# Designing a minibinder against UPF0251 protein SANA_04950

The target is UPF0251 protein SANA_04950, from Bacillota.

Target sequence: MPRPRKHRRIGQGPRFGAFGPDGHPDVENVILQLEEMESLRLMDLEHLDQQACAERMGISRTTFQRIYKIARQKVAESIIEGKRLLIEEACSCPQCQEKRNKSTRL

Starting binder: MSREEIFKAIFEVAIKIFEEAEKKGKASPAIKELLAELKKAREGNEDVYEVAHKAFDYFYEKIKS

Folding the sequences together gives this model.
């Protein structure tokens, strides 16, 4: 029977979708959702202002501010408390890619 | 968004967070040392994966002890 391609989660391990102490797999995790990660990228990598970031994400400025504040807090928690930062869907399977593409306004 | 963009964004946020802590006088010696390493990696074209893992290992060692 042809089984649909069953995707193993790609990006297992600390170097794909994760930041954390090497060799310490038992540390606590902090999970960063994709929208939280996107907010960081727009603000801190592309240096857009909050209004431009919100427009790019297709959400209100107030919603963006909340997402960005949470994202910053999660990064700080990960680094200062020695917790592993995991990005929720850094998976490369078609479903994860399609979900991200559908959320992007063209 | 590419994996490279994800890691670069986390890298920049980490620098911003540590710079804020340093300016507020809340940066431990470990934070100050890590910030210097992150800034060198940014300007020196070092592999951000290597720098990020070194940073987390450094904090883990300082926190656990």
């Amino acid at each position: 029977m042809p089984r649909p391609r069953k995707h193993r989660r790609i990006g297992q391990g600390p170097r794909f979708g994760a930041f954390g102490p090497d060799g310490h797999p038992d540390v606590e995790n902090v999970i960063l959702q994709l929208e939280e990660m996107e907010s960081l990228r727009l603000m801190d990598l592309e240096h857009l202002d909050q209004q431009a970031c919100a427009e790019r994400m297709g959400i209100s400025r107030t919603t963006f501010q909340r997402i960005y504040k949470i994202a910053r807090q999660k990064v700080a928690e990960s680094i200062i408390e020695g917790k592993r930062l995991l990005i929720e869907e850094a998976c490369s399977c078609p479903q994860c890619q399609e979900k991200r593409n559908k959320s992007t306004r063209l | 968004m590419s994996r490279e963009e994800i890691f670069k964004a986390i890298f920049e946020v980490a620098i911003k967070i540590f710079e804020e802590a340093e300016k507020k006088g809340k940066a431990s010696p470990a934070i100050k040392e890590l910030l210097a390493e992150l800034k060198k990696a940014r300007e020196g074209n070092e592999d951000v994966y290597e720098v990020a893992h070194k940073a987390f290992d450094y904090f883990y060692e300082k926190i656990k002890s």

All structures and outcomes here are computed predictions, with no binding measurements behind them.

## Design 1

Problem: The binder's M1, in a loop, contacts target M37, E38 and R41. In helix 3, A52 touches target F19, and F56 rests against F19, G20, P21, S78 and I79. How does M1P/A52V/F56Y compare with the starting baseline?

Solution: It scores above it and becomes the baseline. P1 retains only R41, V52 stays on F19, and Y56 adds a hydrogen bond to S78. That bond or valine's extra bulk may help.

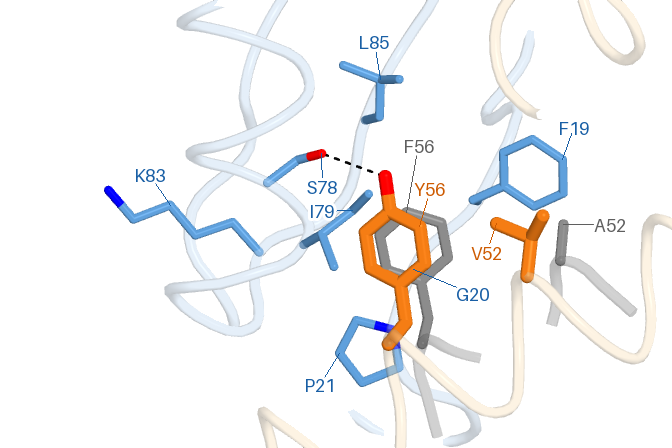
F56Y and A52V near target F19, S78 and I79, with old side chains gray, new ones orange and target residues blue. The close-ups each come from a single predicted structure, whose polar contacts are dashed; the discussion ignores those that don't recur across predictions.

## Design 2

Problem: In helix 1, R3 touches target F16 and F18 touches target I79; in helix 3, E61 grazes target H24. What does R3N/F18V/E61P do?

Solution: It is predicted to be harmful. N3 and P61 keep similar contacts, but V18 hardly reaches I79. Lost hydrophobic packing and a helix-disrupting proline are both plausible causes.

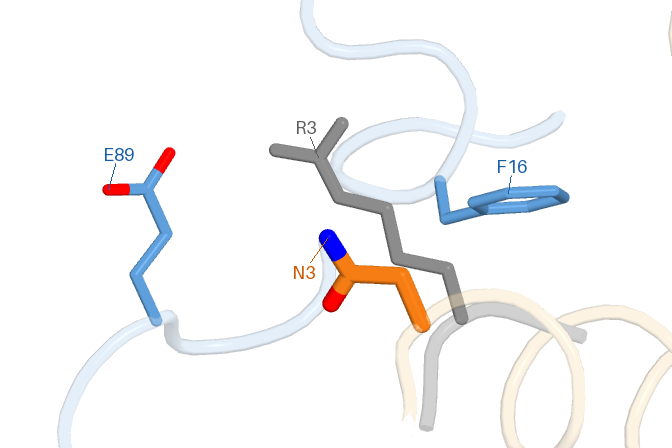
R3N near target F16 and E89.

## Design 3

Problem: Helix 1's I17 lies against target V75 and A76, V52 meets target F19, and Y56 hydrogen-bonds to target S78. How does I17L/V52I/Y56F fare?

Solution: It scores below the baseline. L17 adds R72, but I52 loosens from F19 and F56 lacks the hydrogen bond. The reshaped aliphatic side chains may fit less well.

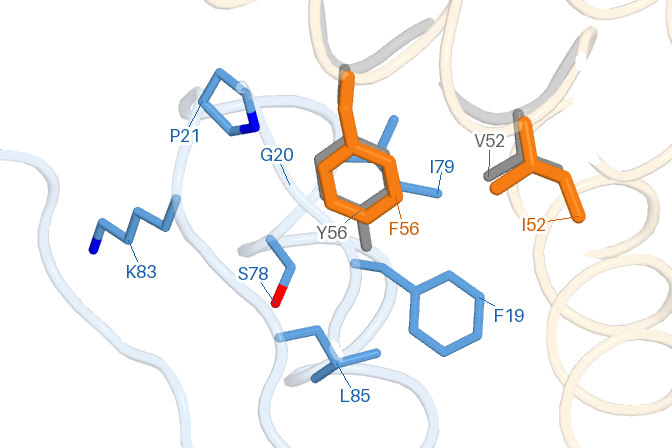
Y56F and V52I near target F19, S78 and I79.

## Design 4

Problem: In helix 1, I6 contacts target F16, M37 and I87, and E12 touches target D44. Helix 3's Y60 covers target P21, H24, V27 and G82, hydrogen-bonding to H24. What follows from I6Y/E12I/Y60L?

Solution: The prediction is harmful. Y6 trades F16 and I87 for R41, I12 adds L45, and L60 retains only packing against P21 and H24. Poorer coverage at positions 6 and 60 probably contributes.

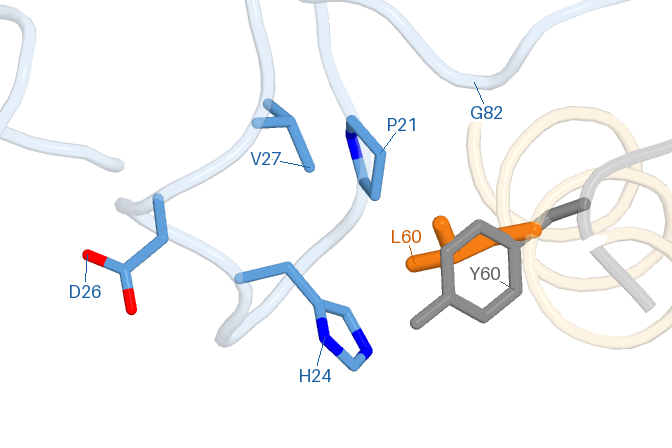
Y60L near target P21, H24, V27 and G82.

## Design 5

Problem: Helix 1's F7 touches target A18 and F19. In helix 3, D57 hydrogen-bonds to the backbone of target D22 despite their like charges, and F59 contacts target I79 and I80. How does F7L/D57S/F59Y compare?

Solution: It scores below the baseline. Y59 keeps its partners, but L7 loses A18, S57 loses the backbone bond, and Y60's bond to H24 disappears. Those losses may outweigh removing the repulsion.

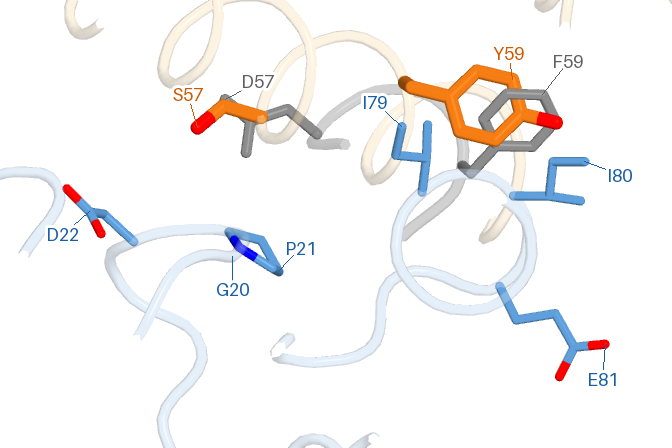
F59Y and D57S near target D22, I79 and I80.

## Design 6

Problem: D57 and Y60 hydrogen-bond to target loop residues D22 and H24, respectively. What is the effect of the conservative pair D57E/Y60F?

Solution: The pair is predicted to be harmful. Both bonds vanish, although F60 preserves the packing and E57 still brings negative charge near D22. This loop seems to favor polar partners that can reach it precisely.

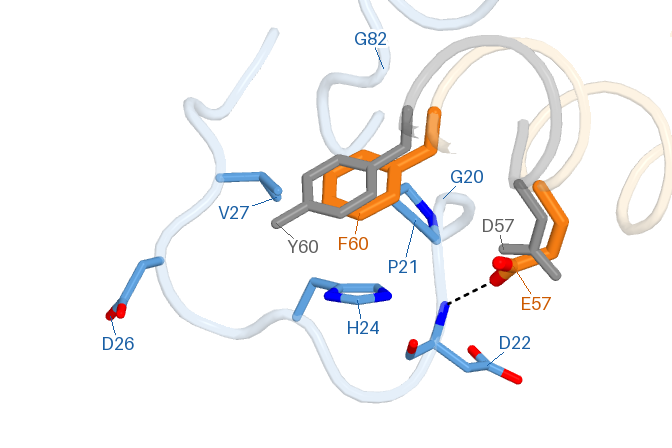
Y60F and D57E near target D22, H24 and V27.

## Design 7

Problem: In helix 3, H53 touches target F19 and hydrogen-bonds to G20's backbone, Y56 bonds to target S78, and I63 contacts target E81. How does H53L/Y56W/I63K fare?

Solution: It scores below the baseline. W56 exchanges S78 for a bond to K83's backbone, and K63 bonds to E81's backbone, but L53 merely grazes G20. Losing position 53's bond may matter, as may V52's separation from F19.

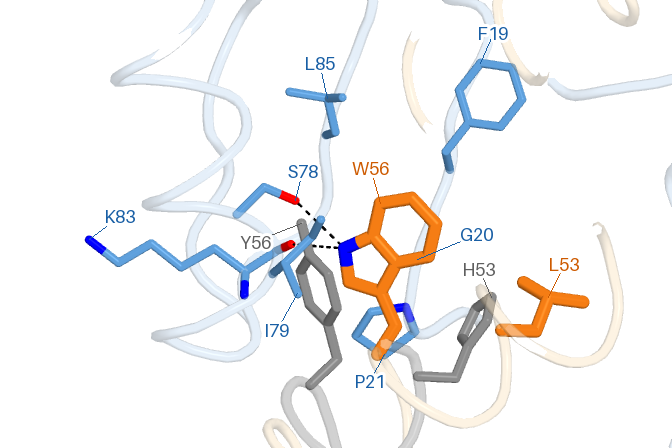
Y56W and H53L near target F19, G20, S78 and K83.

## Design 8

Problem: Helix 1's V13 sits against target L40, D44 and V75, while Y56 bonds to target S78. What does V13T/Y56F do?

Solution: It is predicted to be harmless, scoring about level with the baseline, which stays. T13 hydrogen-bonds to D44, while F56 loses its bond and swaps P21 for L85. The changes may offset each other, or each may matter little.

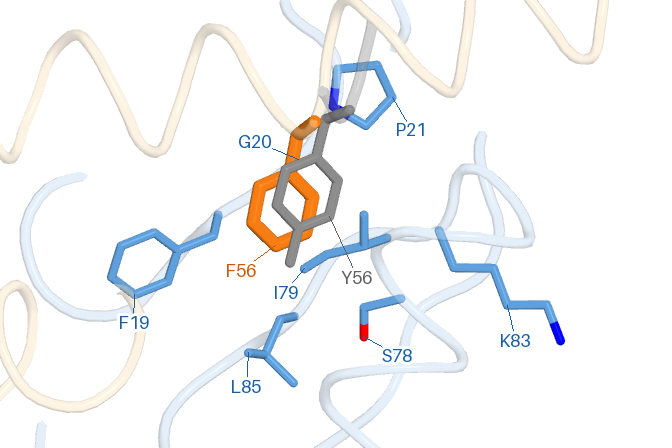
Y56F near target P21, S78 and L85.

## Design 9

Problem: I6 contacts target F16, M37 and I87, helix 1's A14 barely reaches target I79, and Y56 bonds to target S78. How does I6M/A14M/Y56F compare?

Solution: It scores above the baseline and replaces it. M6 keeps M37 and I87, and M14 now packs against I79, plausibly filling a hydrophobic gap. F56 retains its packing, so the S78 bond appears dispensable.

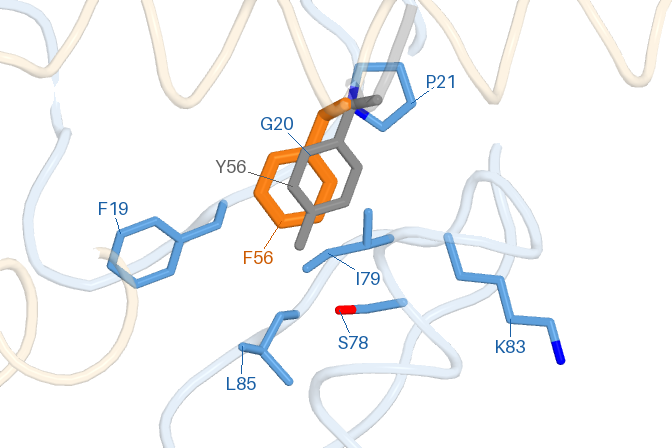
Y56F near target F19, S78 and I79.

## Design 10

Problem: In helix 1, K8 touches target L45 and A9 touches target R41. What follows from K8R/A9T?

Solution: The pair is predicted to be helpful and is carried forward. R8 stays on L45, while T9 reaches M37 and L40 as well as R41. Threonine may fill space that alanine leaves empty, though neither mutation is tested alone.

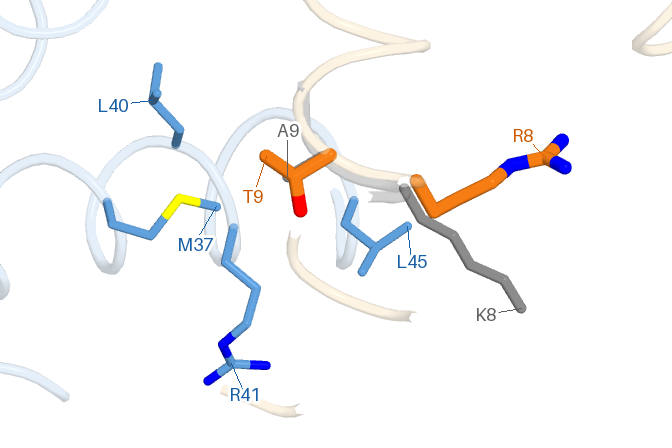
A9T and K8R near target M37, L40, R41 and L45.

## Design 11

Problem: H53 now only brushes target G20 and D22. D57 still bonds to D22's backbone, close to its negative charge. How does H53Q/D57N fare?

Solution: It scores above the baseline and takes its place. Q53 hydrogen-bonds to G20's backbone and packs against D22, while N57 keeps the backbone bond without the charge. Neutral amides probably suit this acidic loop by bonding without repulsion.

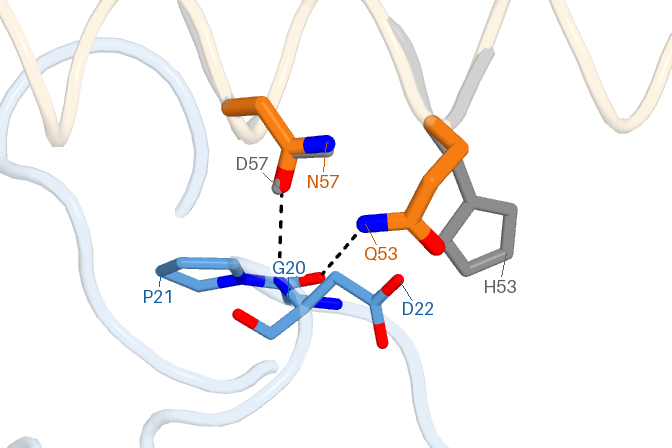
H53Q and D57N near target G20, P21 and D22.

## Design 12

Problem: R3 now hydrogen-bonds to the backbone of target P14 and F16, and F56 contacts target F19, G20, S78 and I79. What does R3E/F56W do?

Solution: The prediction is harmless, with no clear gain, so the baseline stands. E3 only packs against F16, while W56 adds P21, L85 and bonds to the backbone of S78 and K83. The site apparently accommodates a larger ring, but more contacts do not guarantee improvement.

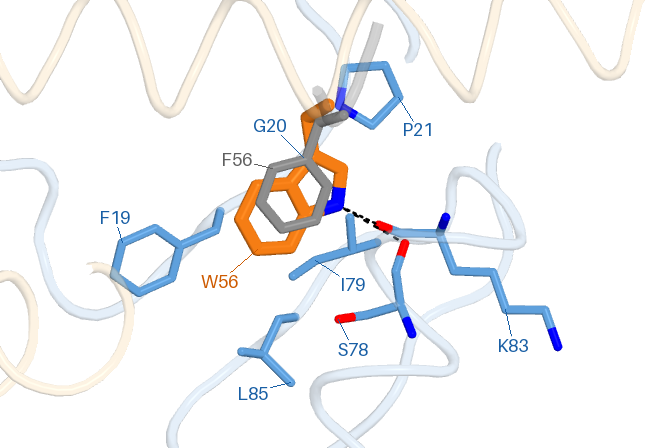
F56W near target F19, S78, K83 and L85.

## Design 13

Problem: R3 bonds to the target's backbone, M6 contacts target M37, I87 and E89, and E12 touches target D44. How does R3F/M6A/E12D compare?

Solution: It scores below the baseline. F3 packs against F16 without the bonds, A6 retains only M37, and D12 barely meets D44 and L45. Alanine is probably too short to bridge M37 and I87.

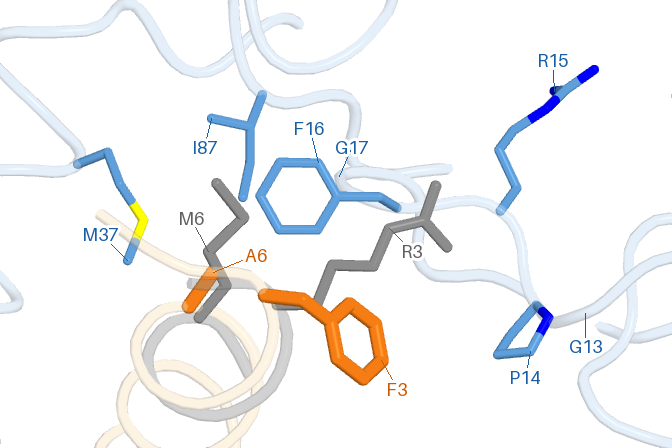
R3F and M6A near target F16, M37 and I87.

## Design 14

Problem: Helix 1's E5 lies against target R41 and L45. Y60 covers target P21, H24 and V27 and bonds to H24. What is the effect of E5W/Y60S?

Solution: These mutations are predicted to be harmful. W5 trades L45 for M37, and S60 keeps only P21. Serine likely leaves too much of the loop uncovered.

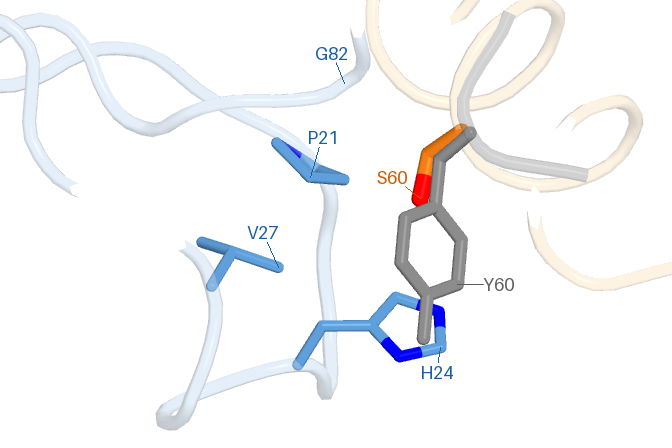
Y60S near target P21, H24 and V27.

## Design 15

Problem: Helix 1's K16 forms a salt bridge with target D44 but lies near the positive target R72. Y60 bonds to target H24. How does K16Y/Y60F fare?

Solution: It scores below the baseline. Y16 hydrogen-bonds to R72, but the D44 bridge disappears, as does binder E20's bridge to R72. F60 packs without bonding to H24. Any of these polar losses could contribute.

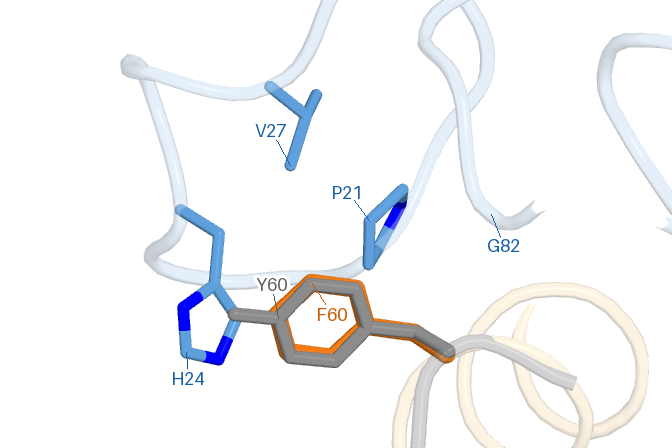
Y60F near target P21, H24, V27 and G82.

## Design 16

Problem: R3 bonds to the backbone of target P14 and F16, and E5 contacts target R41 and L45. What follows from R3T/E5Y?

Solution: The pair is predicted to be harmless, and the baseline is unchanged. T3 only skims F16, and Y5 skims M37, R41 and L45. The original contacts therefore seem to contribute little.

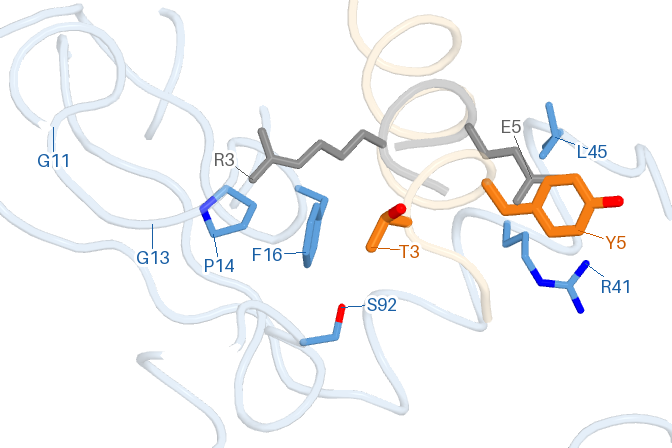
E5Y and R3T near target P14, F16, R41 and L45.

## Design 17

Problem: T9, within helix 1, contacts target M37, L40 and R41. What does T9P do alone?

Solution: It scores far below the baseline. P9 keeps those partners and adds L45, but binder P1 loses R41, and E5 loses R41 and L45. Proline cannot donate a backbone hydrogen bond and probably distorts the helix.

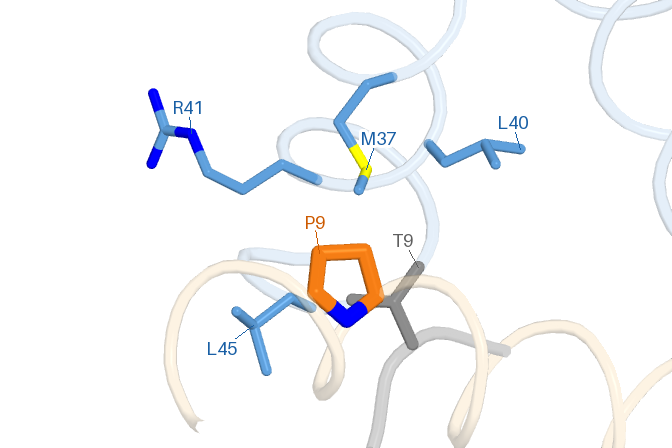
T9P near target M37, L40, R41 and L45.

## Design 18

Problem: Helix 3's F59 rests against target I79 and I80. How does F59M compare?

Solution: This single mutation is predicted to be helpful and is kept. M59 contacts only I79, but binder I10 regains target M37, and binder Y49 and V52 settle against target F19. Flexible methionine may let the helices seat better, though its own contacts do not explain the gain.

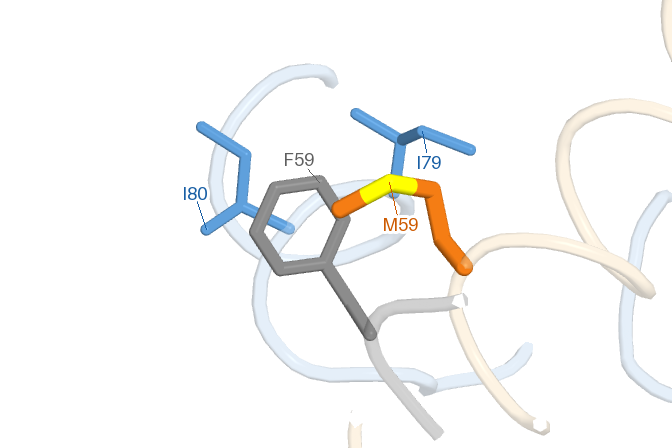
F59M near target I79 and I80.

## What the predictions favor

Design 18 is the best overall, scoring far above the start with a confidently predicted interface. It carries M1P/I6M/K8R/A9T/A14M/A52V/H53Q/D57N/F59M.

Final binder: PSREEMFRTIFEVMIKIFEEAEKKGKASPAIKELLAELKKAREGNEDVYEVVQKAFNYMYEKIKS

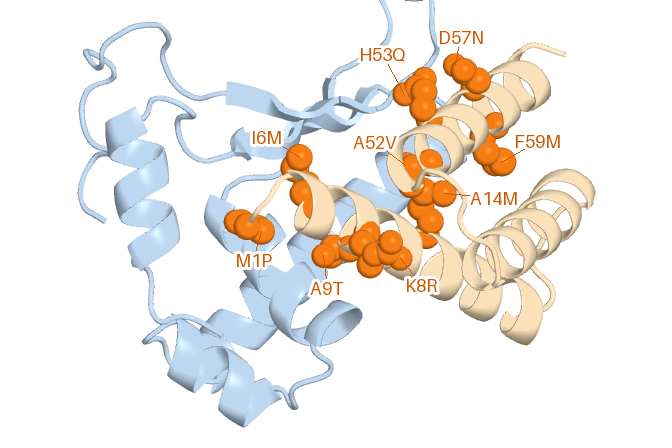
The final complex, with the target pale blue, the binder pale orange and side chains that differ from the start as orange spheres.

The predictions favor a hydrophobic center with polar edges, although most mutations are tested in groups, leaving individual credit uncertain. On binder helix 1, M6, F7, T9, I10, V13, I17 and F18 cover target F19, M37, L40, V75, I79 and I87. Position 6 suits a long aliphatic side chain, and position 9 a compact one. K16 and E20 supply opposite charges to target D44 and R72, while positions 3 and 5 tolerate some change.

On binder helix 3, the favored choices are valine at 52 against target F19, an aromatic ring at 56 between target F19 and I79, and methionine at 59. The target's G20–H24 loop favors neutral amides at binder positions 53 and 57, and tyrosine at 60 for both packing and a hydrogen bond.

The predictions argue against proline inside a helix, negative charge beside target D22, small side chains at binder positions 6 and 18, and giving up Y60 or the salt bridges.